The target was the 50S ribosomal protein L7ae from Eubacteriales.

Target sequence: MKVKLINDKFLSLLGLCQKAGKMISGSMQCESAVRSGKVHLLIISEEASEATIDEFTHLCTNRNIPLIITGDKDELGSAIGKHSRTLLAVSDPVFKKLLLKKYQEIQHGGDR

Starting minibinder sequence: MSLLEELLDKNDEEVKYMYNALLNKQAKEIKKLKNEPYEIPADEVADEFFKDIVFYLIEELDKELREELGEEFYKELYKEFKKQFKKVVKKAQ

Here is the predicted structure of the unmutated complex.
Amino acid sequence: MKVKLINDKFLSLLGLCQKAGKMISGSMQCESAVRSGKVHLLIISEEASEATIDEFTHLCTNRNIPLIITGDKDELGSAIGKHSRTLLAVSDPVFKKLLLKKYQEIQHGGDR
Amino acid sequence: MSLLEELLDKNDEEVKYMYNALLNKQAKEIKKLKNEPYEIPADEVADEFFKDIVFYLIEELDKELREELGEEFYKELYKEFKKQFKKVVKKAQ
Repeated sequence: MKVKLINDKFLSLLGLCQKAGKMISGSMQCESAVRSGKVHLLIISEEASEATIDEFTHLCTNRNIPLIITGDKDELGSAIGKHSRTLLAVSDPVFKKLLLKKYQEIQHGGDR
Repeated sequence: MSLLEELLDKNDEEVKYMYNALLNKQAKEIKKLKNEPYEIPADEVADEFFKDIVFYLIEELDKELREELGEEFYKELYKEFKKQFKKVVKKAQ
């Protein structure tokens, strides 16, 4: 099995975001937070169902919220010190910038 | 200027924001635990916070600089961090 889905730097930032109190997790909590305008970035596990991905893609697109699909549920849960997680919602715009910057570095790290 | 301040200044303003947000959040969490008579995990909270944030701050440094950092650097950085953390905990509401 391929083991590298997310690098340690991105996972570390997720953990820091959680410790700063700027992370929301859980399907109902994330949906509520998106609809109420509290979410600045949504992260969805690659293992999420097509229905879940479609639902949150529409919610985020309609609200101009960036969305990342990455990682398995166990990696995302472990990054924030919890059990498996399908959805992580970032509730702070500065943490959004930090996470997006790191994600883009992962996506382009091999080409530079 | 202190060692901690120099390290933070080598990082972007967003990283400094993150450091301060974490510092204040962790200090508030410790204040909530003040009513415990026999279990004061403040040093453990500070230690875990330091380990997490130092990893991030160091990771963004140039590779050559990272490789030159030794045990004495981390000891001094930790001393400065603990002093700041205790100060913030005293001020937290």

All structures and binding outcomes described here were computed, and none was measured.

The first mutant was Glu14→Tyr + Glu60→Arg. Binder Glu14 lay against target Val94, Lys97 and Leu98, while Glu60 formed a salt bridge with target Lys102. Predicted engagement of the target waned, and the starting sequence remained the working design. Tyr14 kept those contacts and hydrogen-bonded to Lys97, but Arg60 sat near target Lys101, probably trading attraction for repulsion.

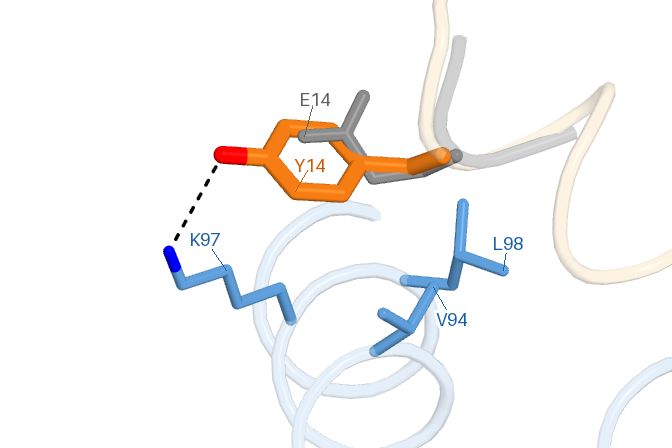
Glu14→Tyr beside target Val94, Lys97 and Leu98, with the old side chain gray, the new one orange and target residues blue. The close-ups each come from a single predicted structure, whose polar contacts are dashed; the text goes by what most predictions agree on, which may be fewer bonds.

Lys25→Val + Ile53→Leu + Phe55→Glu replaced residues that respectively rested on target Ala20, grazed Leu16 and grazed Ser12. The changes were predicted to be strongly destabilizing for binding and were dropped. The binder could not be placed reliably, so no contacts could explain the loss.

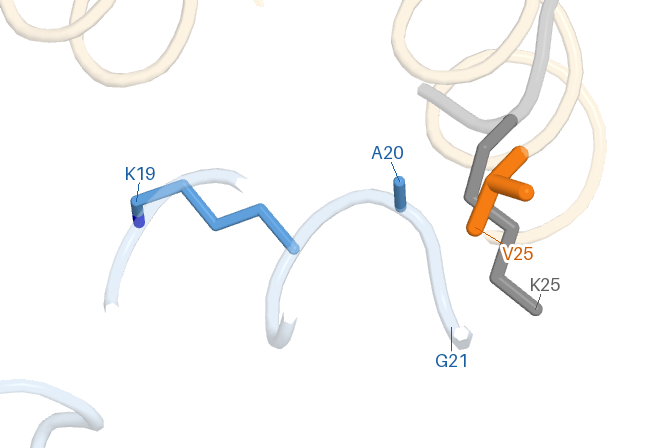
Lys25→Val beside target Lys19, Ala20 and Gly21.

Lys25→Asn + Asp52→Pro altered the contact with target Ala20 and a salt bridge to target Lys19. With both introduced, predicted affinity rose, and this mutant became the working design. Asn25 retained Ala20 and hydrogen-bonded to the Lys19 backbone, while Pro52 met target Leu16. Binder Phe49 and Ile53 also settled against Lys19 and Leu16, respectively. Together, these contacts apparently outweighed the lost salt bridge.

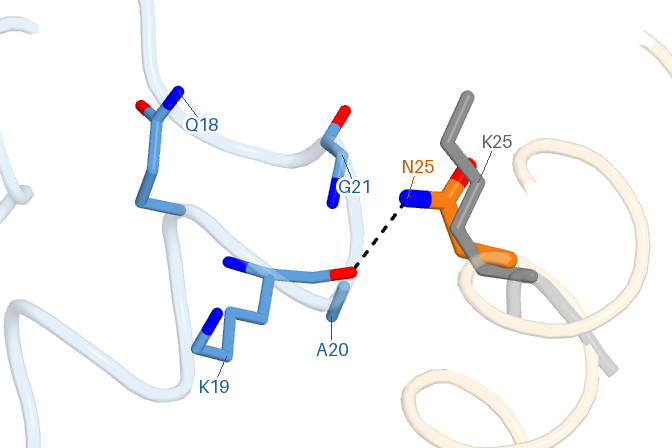
Lys25→Asn beside target Gln18, Lys19, Ala20 and Gly21.

In Gln26→Asn + Phe49→Tyr, both original residues lay against target Lys19, and Gln26 hydrogen-bonded to its backbone. Modelled engagement waned sharply, and neither change was kept. Asn26, one methylene shorter, scarcely reached Lys19, and Tyr49 made no lasting contact, suggesting that the hold on this lysine mattered.

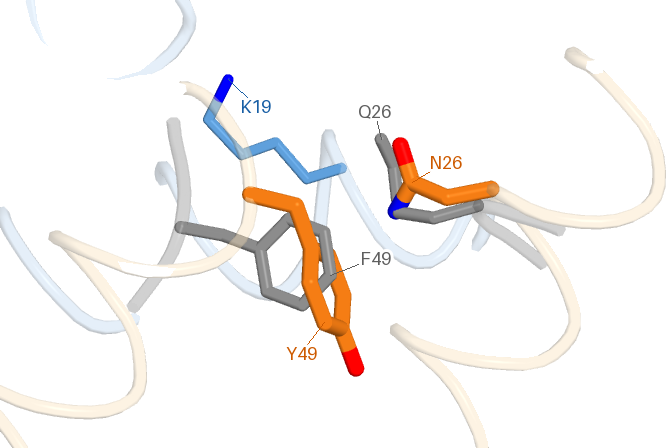
Gln26→Asn + Phe49→Tyr around target Lys19.

Leu22→Val + Tyr56→Phe replaced a leucine touching target Leu16 and Lys19 and a tyrosine touching target Leu13. The pair was computed to stabilize binding and was carried forward. Val22 contacted target Leu16 and Ala20, while Phe56 spread across Lys9, Leu13, Leu16 and Lys102. A ring without a hydroxyl may have better suited these leucines and lysine stems, although neither change was tested alone.

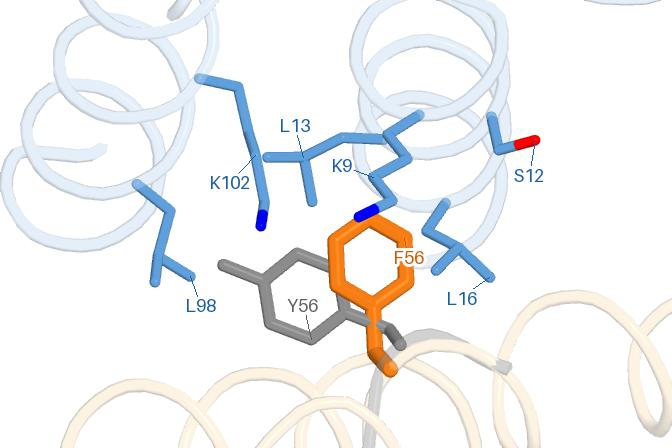
Tyr56→Phe among target Lys9, Leu13, Leu16 and Lys102.

Asn35→Asp + Phe55→Asn involved one residue with no stable target contact and another that only brushed target Lys9. Predicted affinity held about steady, and the working design stood. Neither new residue engaged the target consistently, so both positions seemed peripheral.

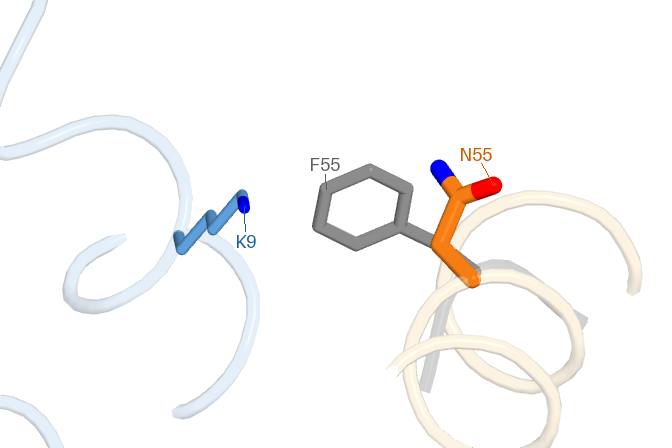
Phe55→Asn near target Lys9.

Next came Tyr17→Leu + Phe49→Asn. Binder Tyr17 hydrogen-bonded to target Asp92 and lay against it, Val94 and Phe95, while Phe49 leaned on target Lys19. Predicted engagement weakened greatly, and the mutant was discarded. Leu17 retained only Val94, and although Asn49 still touched Lys19, binder Glu48 lost its salt bridge to that lysine. Removing the tyrosine's ring and hydroxyl plausibly contributed.

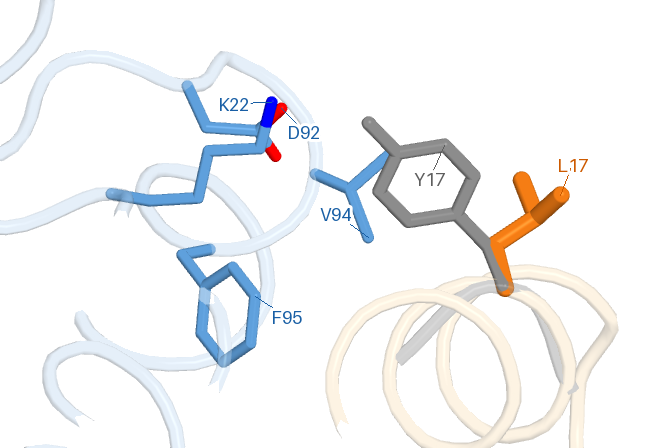
Tyr17→Leu beside target Asp92, Val94 and Phe95.

Glu14→Asp + Asn25→Ile shortened a glutamate that now formed a salt bridge with target Lys97 and replaced the asparagine bonded to the target's Lys19 backbone. The predicted effect was strongly destabilizing, and the pair was rejected. Asp14 preserved the glutamate's contacts, whereas Ile25 kept only target Ala20, which binder Val22 no longer touched. A branched, nonpolar side chain may have fitted position 25 poorly, as the earlier valine mutant also suggested.

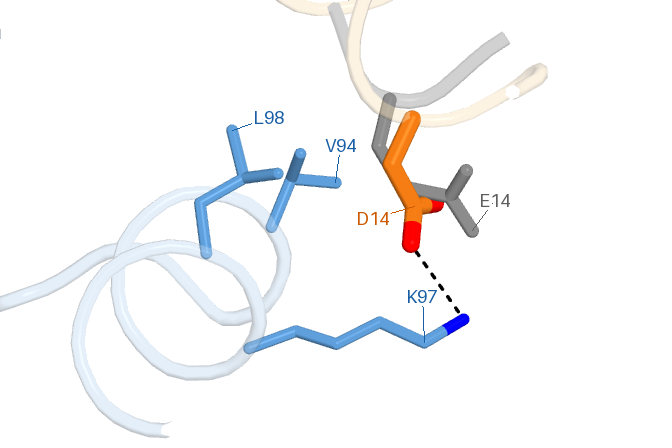
Glu14→Asp beside target Val94, Lys97 and Leu98.

Gln26→Thr + Phe49→Gln again changed two residues resting on target Lys19. Computed affinity fell steeply, leaving the working design in place. Gln49 hydrogen-bonded to Lys19, but Thr26 hardly reached it, and binder Pro52 and Ile53 came away from target Leu16. The new bond apparently could not offset these losses.

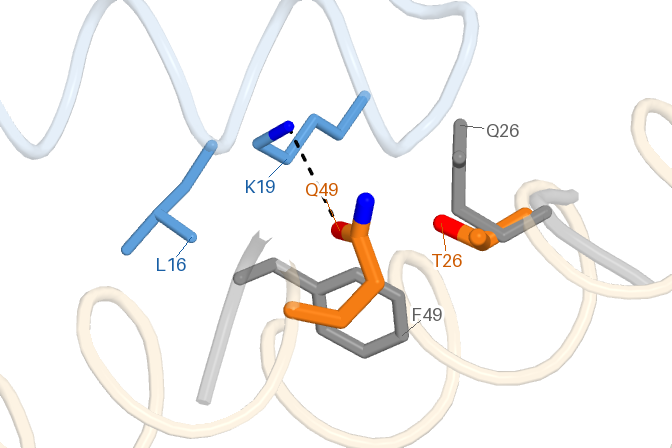
Gln26→Thr + Phe49→Gln near target Leu16 and Lys19.

In Asn25→Gln + Glu59→Asp, the asparagine had bonded to the target's Lys19 backbone, and the glutamate had paired with target Lys9 and Lys102, near Glu105. Predicted engagement persisted essentially unchanged, and the mutant was not adopted. Asp59 kept both salt bridges. Gln25 lost the hydrogen bond but touched target Lys19, Ala20 and Gly21, so broader packing may have compensated.

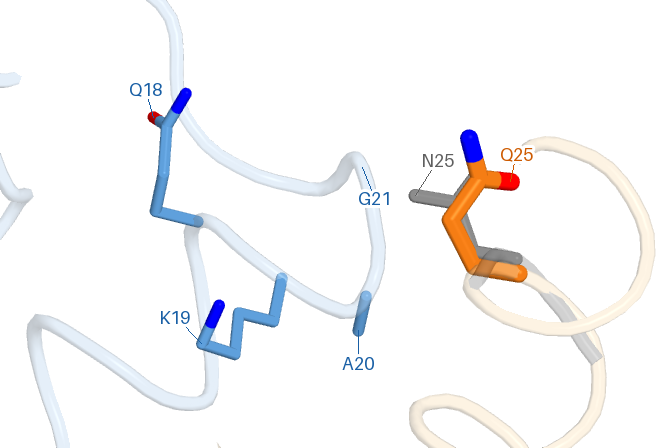
Asn25→Gln beside target Gln18, Lys19, Ala20 and Gly21.

Asn25→Gln + Gln26→Tyr replaced both binder residues that hydrogen-bonded to the backbone of target Lys19. The combination was modelled as strongly destabilizing for binding and was set aside. Gln25 made the same contacts as in the preceding mutant, but Tyr26 found no stable partner. Because Gln25 had been tolerated, losing Gln26 was the likelier cause.

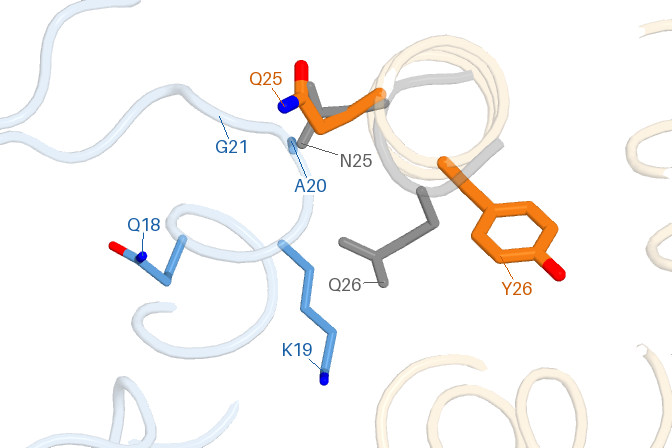
Asn25→Gln + Gln26→Tyr beside target Gln18 through Gly21.

Glu14→Asp + Val15→Leu + Phe56→Tyr changed the partner of target Lys97, a valine grazing target Leu98, and the ring spanning target Lys9, Leu13, Leu16 and Lys102. With these introduced, predicted affinity fell, and none was retained. Leu15 settled against Leu98, but Tyr56 kept only Leu13 and Leu16, and binder Glu59 lost both salt bridges. The restored hydroxyl may have disturbed the neighbouring lysines.

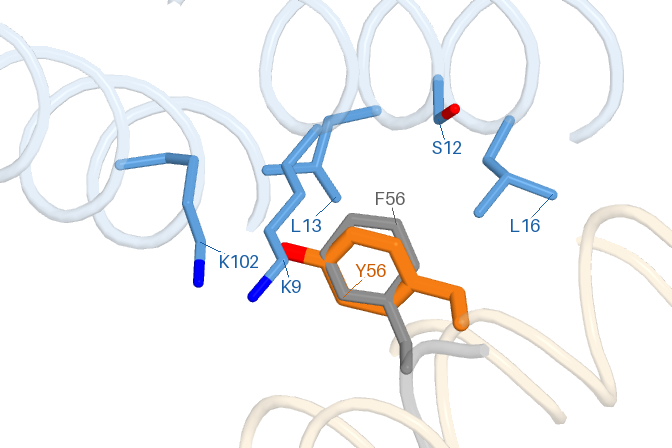
Phe56→Tyr among target Lys9, Leu13, Leu16 and Lys102.

Glu14→Asp + Tyr17→Thr + Met18→Ser shortened three residues covering the target patch around Val94, Phe95 and Leu98, with Met18 also reaching target Leu16. Modelled engagement waned, and the working design was kept. Asp14 held its salt bridge, but Thr17 merely brushed Val94 and Ser18 touched only Phe95. Lost nonpolar packing was a likely cause, though the contacts did not explain why the decline was milder than in the Leu17 mutant.

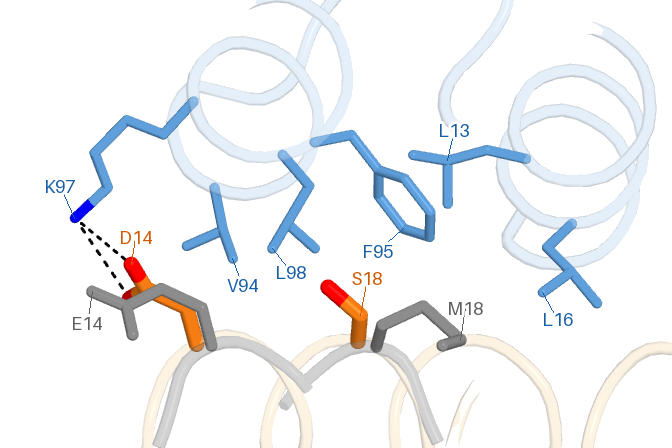
Glu14→Asp + Met18→Ser near target Leu16, Val94, Phe95, Lys97 and Leu98.

Pro52→Gly + Glu59→Tyr replaced the proline on target Leu16 and the acid bridging target Lys9 and Lys102. The computed effect on binding was strongly destabilizing, and both were dropped. Gly52 had no persistent contact, and Tyr59 simply lay against Lys9. Reduced cover of Leu16 and lost charge pairing could each have contributed.

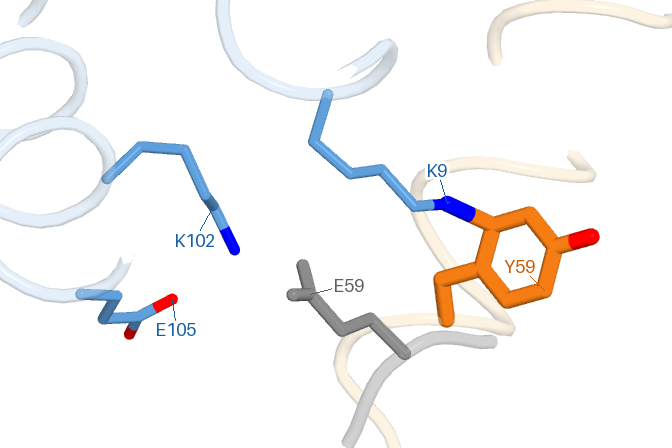
Glu59→Tyr near target Lys9, Lys102 and Glu105.

Glu14→Leu + Tyr17→Arg + Val22→Ile altered the partners of target Lys97 and Asp92 and the valine on target Leu16 and Ala20. Predicted affinity fell markedly, and the mutant was discarded. Ile22 preserved the valine's contacts, but Leu14 could form no salt bridge, and Arg17 touched only target Val94 without pairing with Asp92. The damage therefore probably arose at positions 14 or 17.

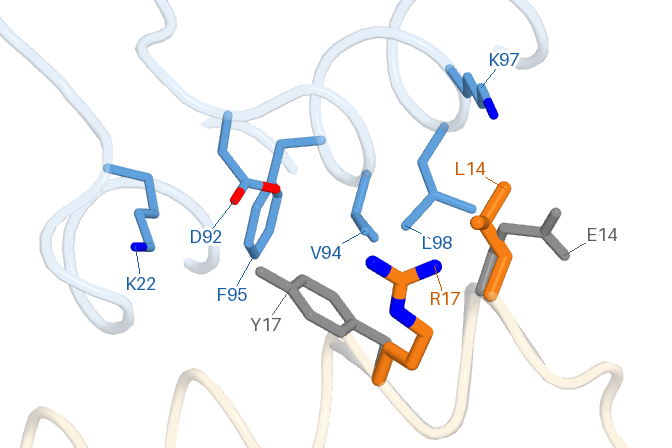
Glu14→Leu + Tyr17→Arg near target Asp92, Val94, Phe95 and Lys97.

In Asp12→Ser + Phe49→Met + Lys51→Glu, only the phenylalanine had a steady partner, target Lys19. Predicted engagement intensified, and this mutant became the working design. Met49 likewise lay against Lys19, while Ser12 and Glu51 made no lasting contact, so the contacts did not explain the gain. A flexible methionine, or altered charge facing a lysine-rich target, might have helped.

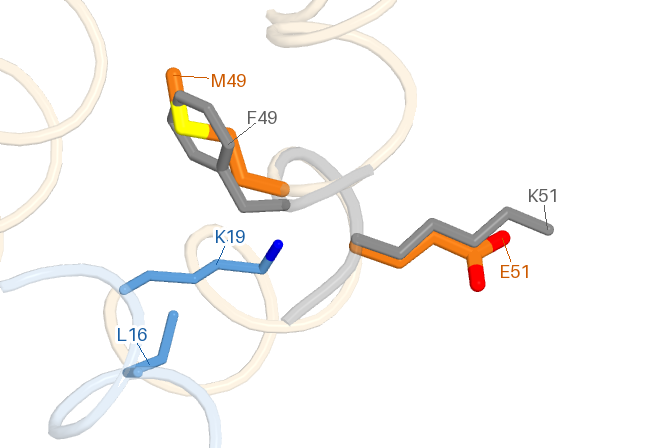
Phe49→Met + Lys51→Glu with target Leu16 and Lys19.

Ile40→Glu + Met49→Leu changed a loop residue without a regular target partner and the methionine on target Lys19. The pair was predicted to be roughly neutral for binding and was not carried forward. Glu40 remained unengaged and Leu49 kept the contact, suggesting that either aliphatic side chain could serve.

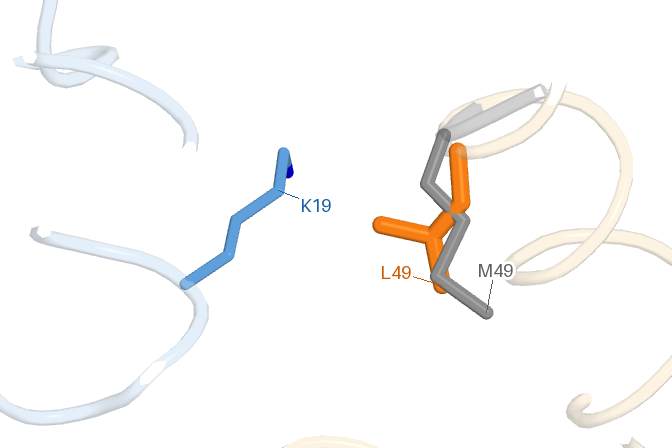
Met49→Leu beside target Lys19.

The best design overall carried Asp12→Ser + Leu22→Val + Lys25→Asn + Phe49→Met + Lys51→Glu + Asp52→Pro + Tyr56→Phe. It was predicted to bind far better than the starting design, through a confidently modelled interface.

Final sequence: MSLLEELLDKNSEEVKYMYNAVLNNQAKEIKKLKNEPYEIPADEVADEMFEPIVFFLIEELDKELREELGEEFYKELYKEFKKQFKKVVKKAQ

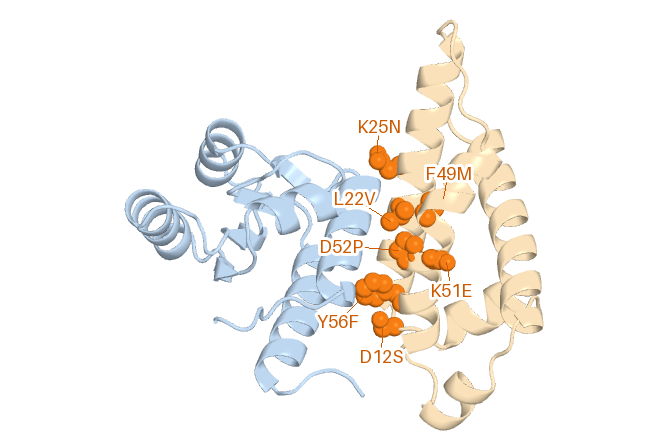
The final complex, with the target pale blue, the binder pale orange and side chains that differ from the start as orange spheres.

Taken together, the predictions favored a binder that covered the target's nonpolar surface and met polar groups at its rim. Binder Met18, Val22, Pro52 and Phe56 surrounded target Leu16, with phenylalanine apparently preferred to tyrosine at 56. Binder Tyr17 supplied a ring for target Val94 and Phe95 and a hydrogen bond to Asp92. Around target Lys19, the favored binder residues were glutamine at 26 to reach the backbone, an amide at 25, methionine or leucine at 49, and Glu48 for a salt bridge. Acids at binder positions 59 and 60 complemented target Lys9, Lys101 and Lys102.

The predictions disfavored mutants that replaced binder Glu14, Tyr17 or Gln26, shrank Met18 or Pro52, placed valine or isoleucine at 25 or a polar group at 49, or removed the acid at 59 or 60. Because every mutant combined several changes, these preferences for individual positions remained inferences.